Engineer: A tyrosine on a strand, beside the start of a helix, marks this site on our target, a DUF3168 domain-containing protein from Exiguobacterium.

The target sequence is: MNGILYELQVALLMRLKALVGVPVFDYVAKGTALPYVTIGEYTGVLFDAKDFDGLEPTVTLHAWSEAKGKAEAMKLLAKMEDALRDPLPLREGHSVIVQRPEFQTVLQEGTNITSYSGDVNTYHGVLRVRFKIIKGVI

The starting minibinder, with 84 residues, is: GLTKADVLRIADELIERQIRYVRRRGYRRLRFEILFYPDGTVIIDFFAKFTDDPDEPWELIREVYLDMPTGELEDVLEKIRRES

Analyst: That tyrosine is the target's Tyr42. The binder runs its first strand alongside it and lays its first helix against the target's Leu5 and Tyr6. All structures and binding effects here are computed predictions, not measurements.

Engineer: The first round changes the binder by Asp12Ile and Leu35Val. Asp12, in the first helix, hydrogen-bonds to the backbone of target Leu5 and Tyr6; Leu35, on the strand, grazes target Glu41. Is this variant a stronger binder than the start?

Analyst: No, it is predicted to be far weaker, with no reliable bound arrangement. Aspartate probably caps the exposed backbone amides where the target helix begins, which isoleucine cannot do, though Leu35Val may contribute.

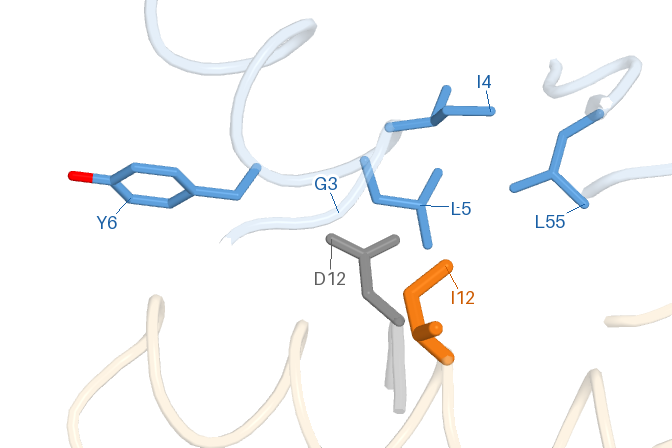
Asp12Ile near target Gly3, Ile4, Leu5, Tyr6 and Leu55, with the old side chain gray, the new one orange and target residues blue. Throughout, dashed lines are the polar contacts of just the one model drawn; the description keeps to bonds found in a majority of the models.

Engineer: How does Leu8Met with Met68Arg compare? Leu8 nestles among target Leu5, Tyr6, Gln9 and Tyr42, while Met68, in a loop, has no lasting contact.

Analyst: It outperforms the start in predicted affinity and becomes the current lead. Met8 keeps the same neighbors, and Arg68 finds no steady partner. Flexible methionine may fit that hollow better, but neither change is isolated.

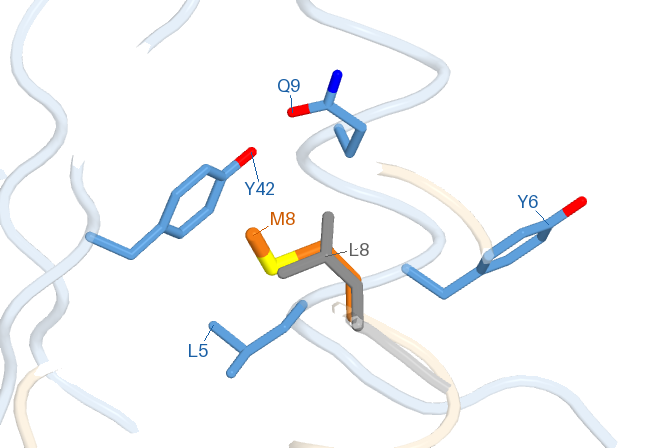
Leu8Met among target Leu5, Tyr6, Gln9 and Tyr42.

Engineer: Lys4 hydrogen-bonds to the backbone of target Asp26 and Ile39, and Arg9 to target Asn2 and Tyr6. How would you describe the impact of Lys4Asn with Arg9Lys?

Analyst: Negligible, by prediction, so the lead stays. Those bonds disappear, though Asn4 still rests on target Asp26 and Lys9 on target Tyr6. The bonds may add little because water competes for them.

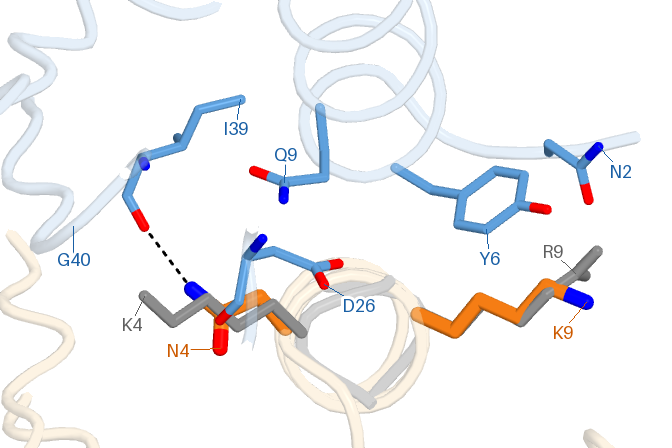
Lys4Asn and Arg9Lys near target Asn2, Tyr6, Gln9, Asp26, Ile39 and Gly40.

Engineer: Does Ala5Val with Met8Gln bind less or more avidly? Ala5 touches target Tyr6, and Met8 occupies the hollow beside target Tyr42.

Analyst: Far less avidly, the prediction says. Both keep their neighbors, but Asp12 loses a bond to the backbone of target Ile4. Burying a polar amide among greasy side chains is probably costly, and valine may crowd the helix.

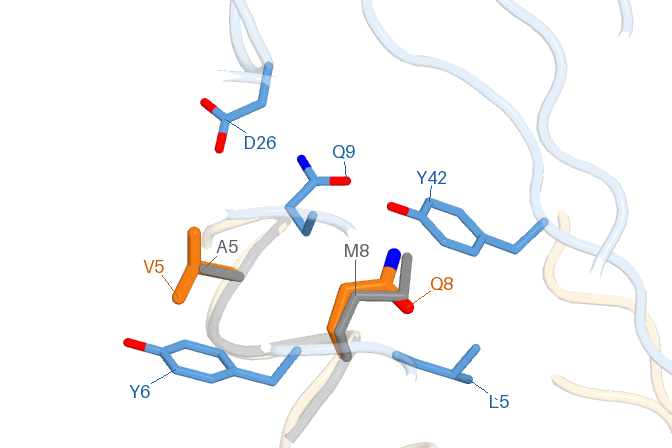
Met8Gln and Ala5Val near target Leu5, Tyr6, Gln9, Asp26 and Tyr42.

Engineer: Thr3, in a loop, brushes target Asp26. Ile34 lies against target Tyr42 and pairs with its backbone. True or false: Thr3Lys with Ile34Met costs binding.

Analyst: True, binding is predicted to drop. Lys3 has no steady contact, while Met34 keeps both the pairing and the packing. Lys4 shifts its contacts, and Asp12 again loses target Ile4. Branched isoleucine may brace the strand better.

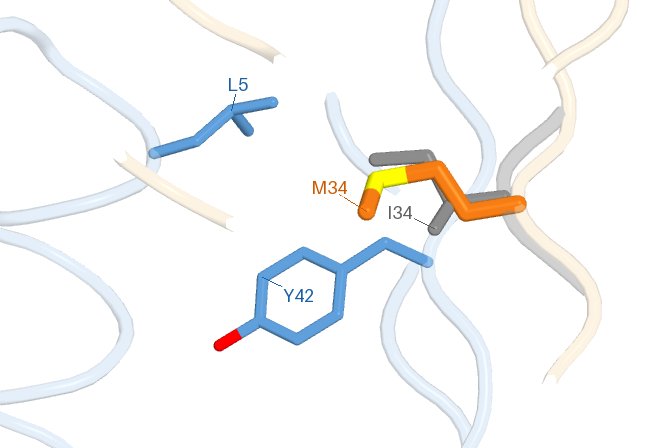
Ile34Met beside target Leu5 and Tyr42.

Engineer: Would you keep or drop Arg23Lys with Arg31His? Arg23, in the first helix, bonds to the backbone of target Ala49 and Lys50; Arg31, on the strand, contacts target Val45.

Analyst: Drop it; predicted binding suffers badly. Lys23 trades those bonds for a salt bridge with target Asp51. His31 retains target Val45 and bonds to the backbone of target Gly44. Arginine's broad head may grip that loop better, though either change could be responsible.

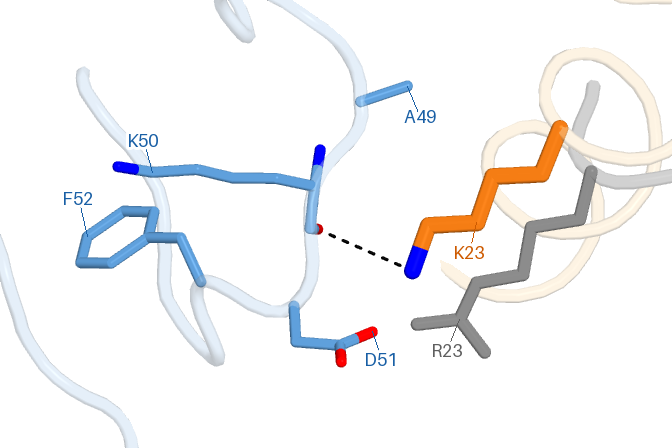
Arg23Lys near target Ala49, Lys50, Asp51 and Phe52.

Engineer: Glu33 rests on target Thr43, next to Ile34 on target Tyr42. Does Glu33Tyr with Ile34Trp make a stronger binder?

Analyst: No, a far weaker one in the prediction, which finds no dependable placement. These bulky rings may prevent the strands from closing together.

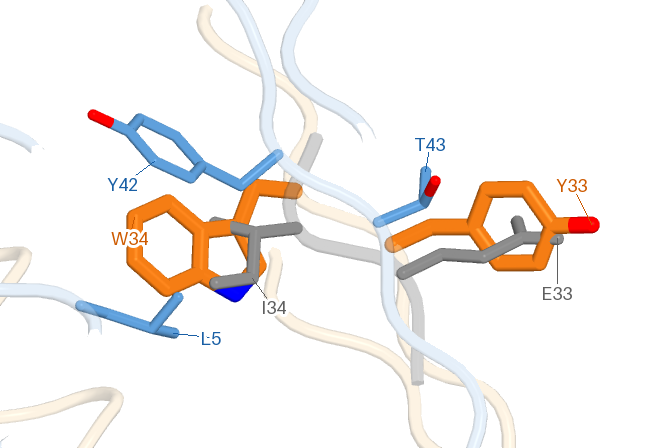
Ile34Trp and Glu33Tyr near target Leu5, Tyr42 and Thr43.

Engineer: How does Glu78Ala with Glu83Met compare with the current lead? Glu78 is in the second helix and Glu83 in the tail, neither in steady contact with the target.

Analyst: It surpasses the lead in predicted affinity, and both changes carry forward. Neither new residue engages the target, but Arg68 now meets target Tyr27, and Lys4 gains a bond through its backbone to target Asp26. The effect looks indirect, perhaps through helix stability or reduced negative charge.

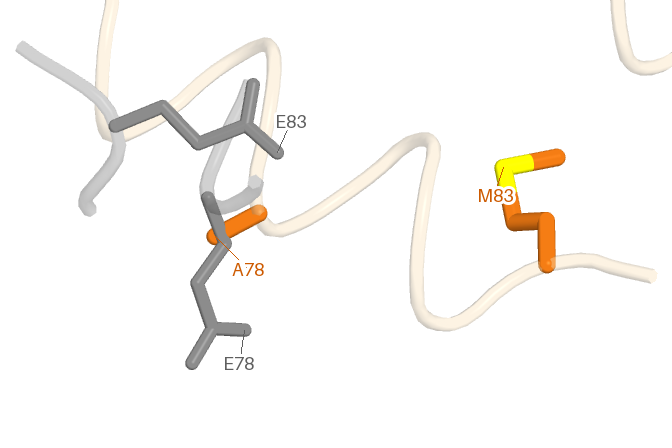
Glu78Ala and Glu83Met, with no target residue close enough to draw.

Engineer: What impact do Asp12Thr and Glu33Asn have? Asp12 holds the start of the target helix, and Glu33 touches target Thr43.

Analyst: Strongly negative, by prediction. Asn33 keeps its contact, but Thr12 only skims target Gly3, losing the backbone bonds. Glu16 also loses its salt bridge with target Lys135. A hydroxyl seems a poor substitute for the capping carboxylate.

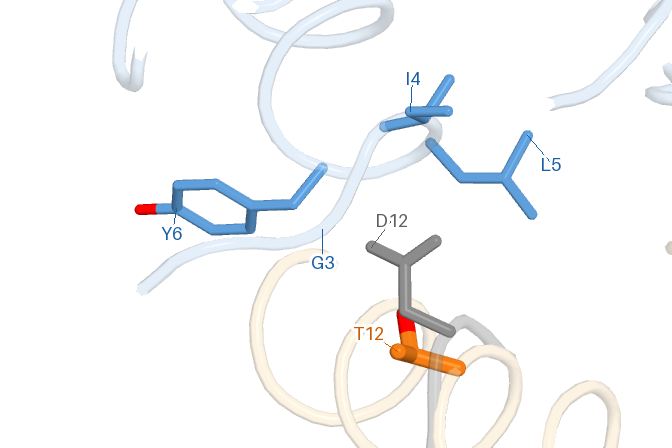
Asp12Thr near target Gly3, Ile4, Leu5 and Tyr6.

Engineer: Arg68 now forms a salt bridge with target Asp26 and touches target Tyr27, while Ile34 still meets target Tyr42. Does Ile34Leu with Arg68Tyr bind less or more avidly?

Analyst: Less avidly, as modelled. Leu34 keeps its contacts, but Tyr68 disengages, Lys4 loses its bonds to target Asp26, and Arg28 unpairs from target Ala49. Either change could matter, although every replacement of Ile34 so far accompanies a predicted loss.

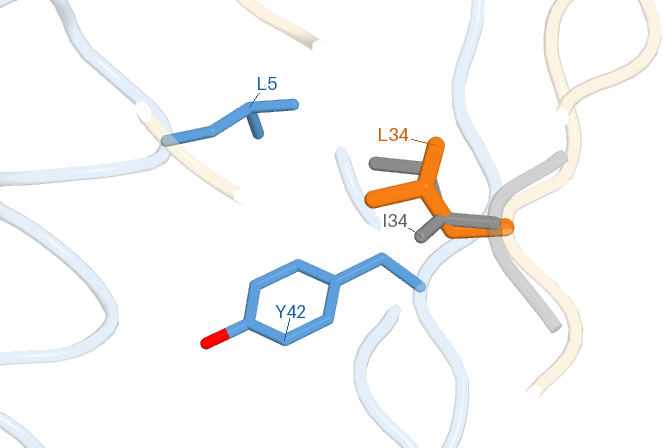
Ile34Leu beside target Leu5 and Tyr42.

Engineer: Leu30 packs against target Leu46 and pairs with its backbone, and Asp12 caps the target helix. True or false: Asp12Val with Leu30Phe costs binding.

Analyst: True; the predicted loss is large, and no trustworthy complex emerges. Valine cannot accept the capping bonds, consistent with the other Asp12 replacements. Phenylalanine may add crowding.

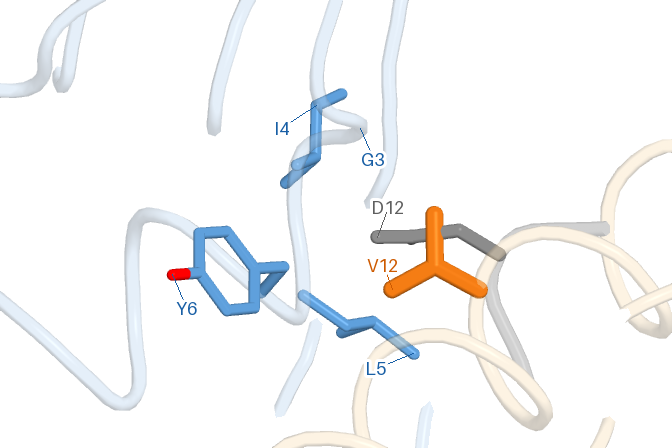
Asp12Val laid onto the earlier design's pose, near target Gly3, Ile4, Leu5 and Tyr6.

Engineer: Keep or drop Leu35Asn with Arg68Met? Leu35 leans on target Glu41, and Arg68 on target Asp26 and Tyr27.

Analyst: Either way; predicted binding hardly shifts, so the lead is unchanged. Asn35 only grazes target Glu41, Met68 disengages, and Phe32 slips off target Tyr42. The salt bridge appears dispensable, unless the changes offset each other.

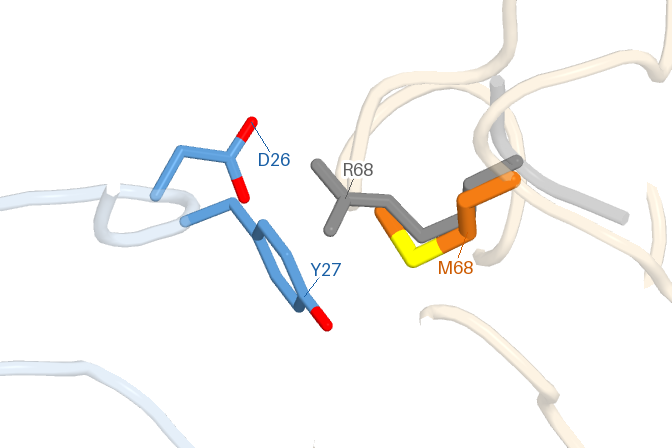
Arg68Met near target Asp26 and Tyr27.

Engineer: Now Leu35Asn comes with Ser84Asn. Leu35 touches target Glu41, while Ser84, at the chain's end, has no steady partner. Is this a stronger binder?

Analyst: Yes, it is predicted to be stronger, and it becomes the current lead. Neither asparagine makes much contact. Arg68 gains a backbone bond with target Asp26 but leaves target Tyr27, and Glu16 leaves target Lys135. The contacts don't clearly explain the gain.

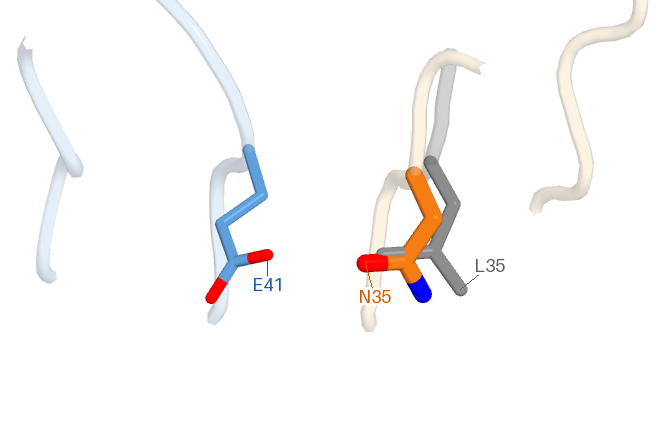
Leu35Asn beside target Glu41.

Engineer: Arg23 grips the target loop at Ala49 and Lys50. Phe32 lies across target Leu5, Tyr42, Thr43, Gly44 and Leu55, pairing with the Gly44 backbone. How does Arg23Trp with Phe32Ser compare?

Analyst: It falls far short in predicted affinity, with no convincing docked structure. Serine probably leaves the hydrophobic center empty, and tryptophan is unlikely to reproduce arginine's bonds.

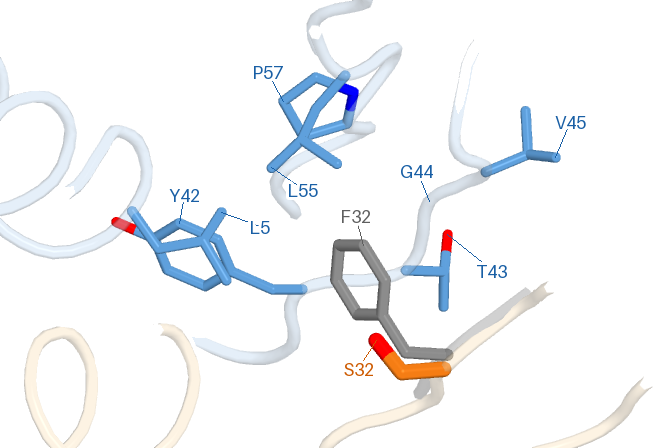
Phe32Ser laid onto the earlier design's pose, near target Leu5, Tyr42, Thr43, Gly44, Val45, Leu55 and Pro57.

Engineer: What is the impact of Arg29Met with Leu30Asp? Both old residues bond to the backbone of target Leu46, and Leu30 also covers its side chain.

Analyst: Very negative, most likely, going by the prediction. Met29 loses contact. Asp30 touches target Leu46 and Phe47 and bonds to their backbone, but the regular strand pairing there is gone. A charge probably suits this greasy patch poorly.

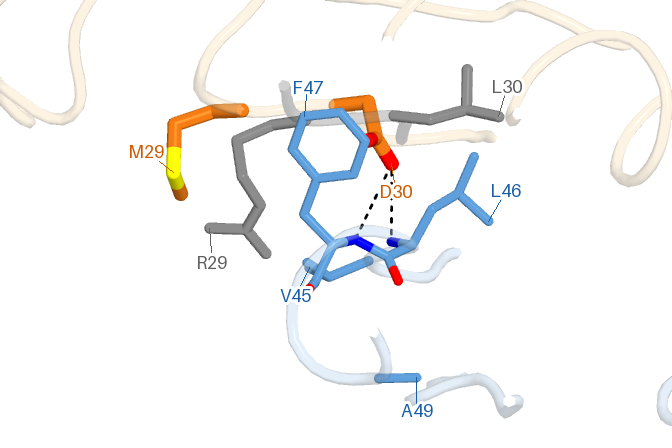
Leu30Asp and Arg29Met near target Val45, Leu46, Phe47 and Ala49.

Engineer: Arg9 rests on target Tyr6, and Arg31 skims target Gly44 and Val45. Does Arg9Lys with Arg31Thr bind less or more avidly?

Analyst: Less avidly, as computed. Lys9 keeps target Tyr6 and bonds to target Asn2, and Thr31 settles on target Val45, but Ile15 and Arg29 both lose target Leu46. Since Arg9Lys appears in an earlier neutral pair, Arg31Thr is the likelier cause.

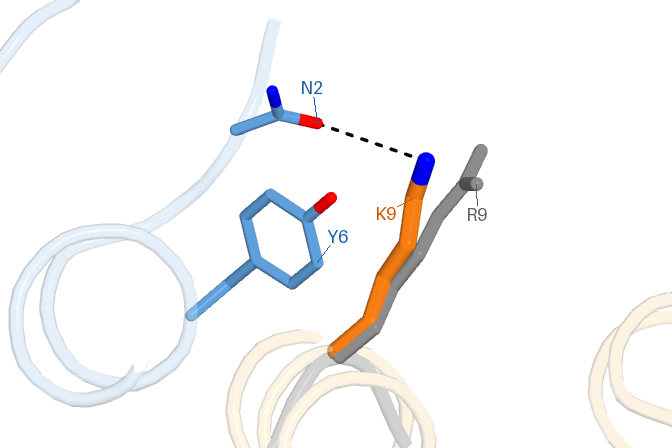
Arg9Lys near target Asn2 and Tyr6.

Engineer: Lys4 bonds to target Asp26 and Ile39, and Phe32 covers the patch around target Leu5 and Gly44. True or false: Lys4Val with Phe32Tyr costs binding.

Analyst: True, and the predicted cost is large. Val4 touches target Gln9 and Asp26 without hydrogen bonds. Tyr32 keeps the strand pairing but loses target Tyr42 and Leu55. Asn4 does without those bonds in a neutral variant, so I suspect the added hydroxyl fits poorly.

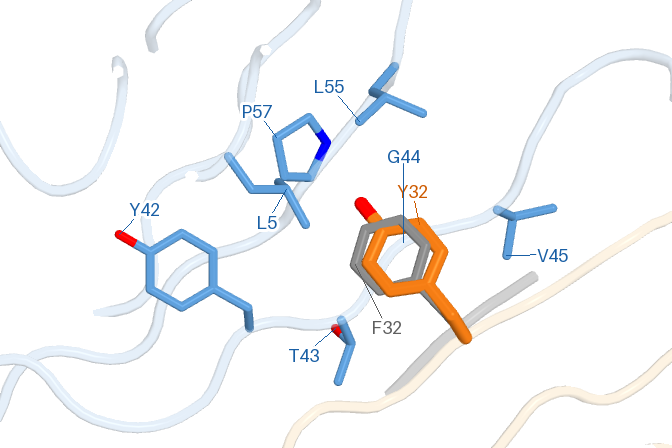
Phe32Tyr near target Leu5, Tyr42, Thr43, Gly44, Val45, Leu55 and Pro57.

Engineer: Which design is best overall?

Analyst: The one carrying Leu8Met, Leu35Asn, Met68Arg, Glu78Ala, Glu83Met and Ser84Asn. It is predicted to bind far better than the start, with a confidently modelled interface.

Its sequence is: GLTKADVMRIADELIERQIRYVRRRGYRRLRFEINFYPDGTVIIDFFAKFTDDPDEPWELIREVYLDRPTGELEDVLAKIRRMN

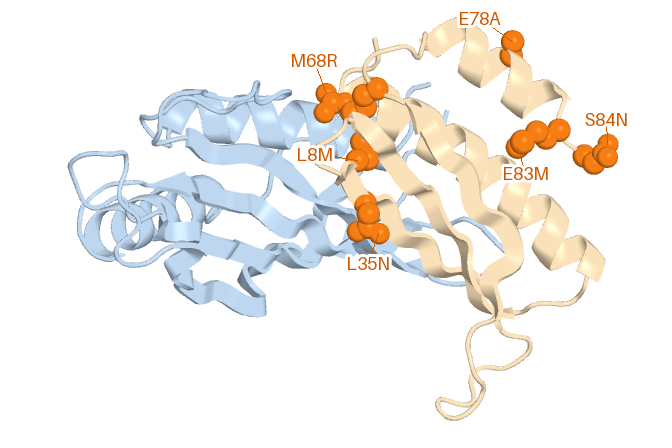
The final complex, with the target pale blue, the binder pale orange and side chains that differ from the start as orange spheres.

Engineer: So what does this target want from a binder?

Analyst: The predictions favor a strand paired with target Tyr42, Gly44 and Leu46, carrying Ile34, Phe32 and Leu30 as fitted hydrophobic side chains. On the binder's helix, they favor Asp12 to cap the target helix, methionine or leucine at position 8, and Arg23 to reach the target loop at Ala49. Arg31 also seems worth retaining.

Binder positions 4, 9, 35 and 68 tolerate some substitutions, and changes away from the interface may help indirectly. Because the changes come in pairs, each preference is an inference. The predictions argue against removing the carboxylate at binder position 12, putting polar groups at 8, 30 or 32, and reshaping or enlarging the side chain at 34.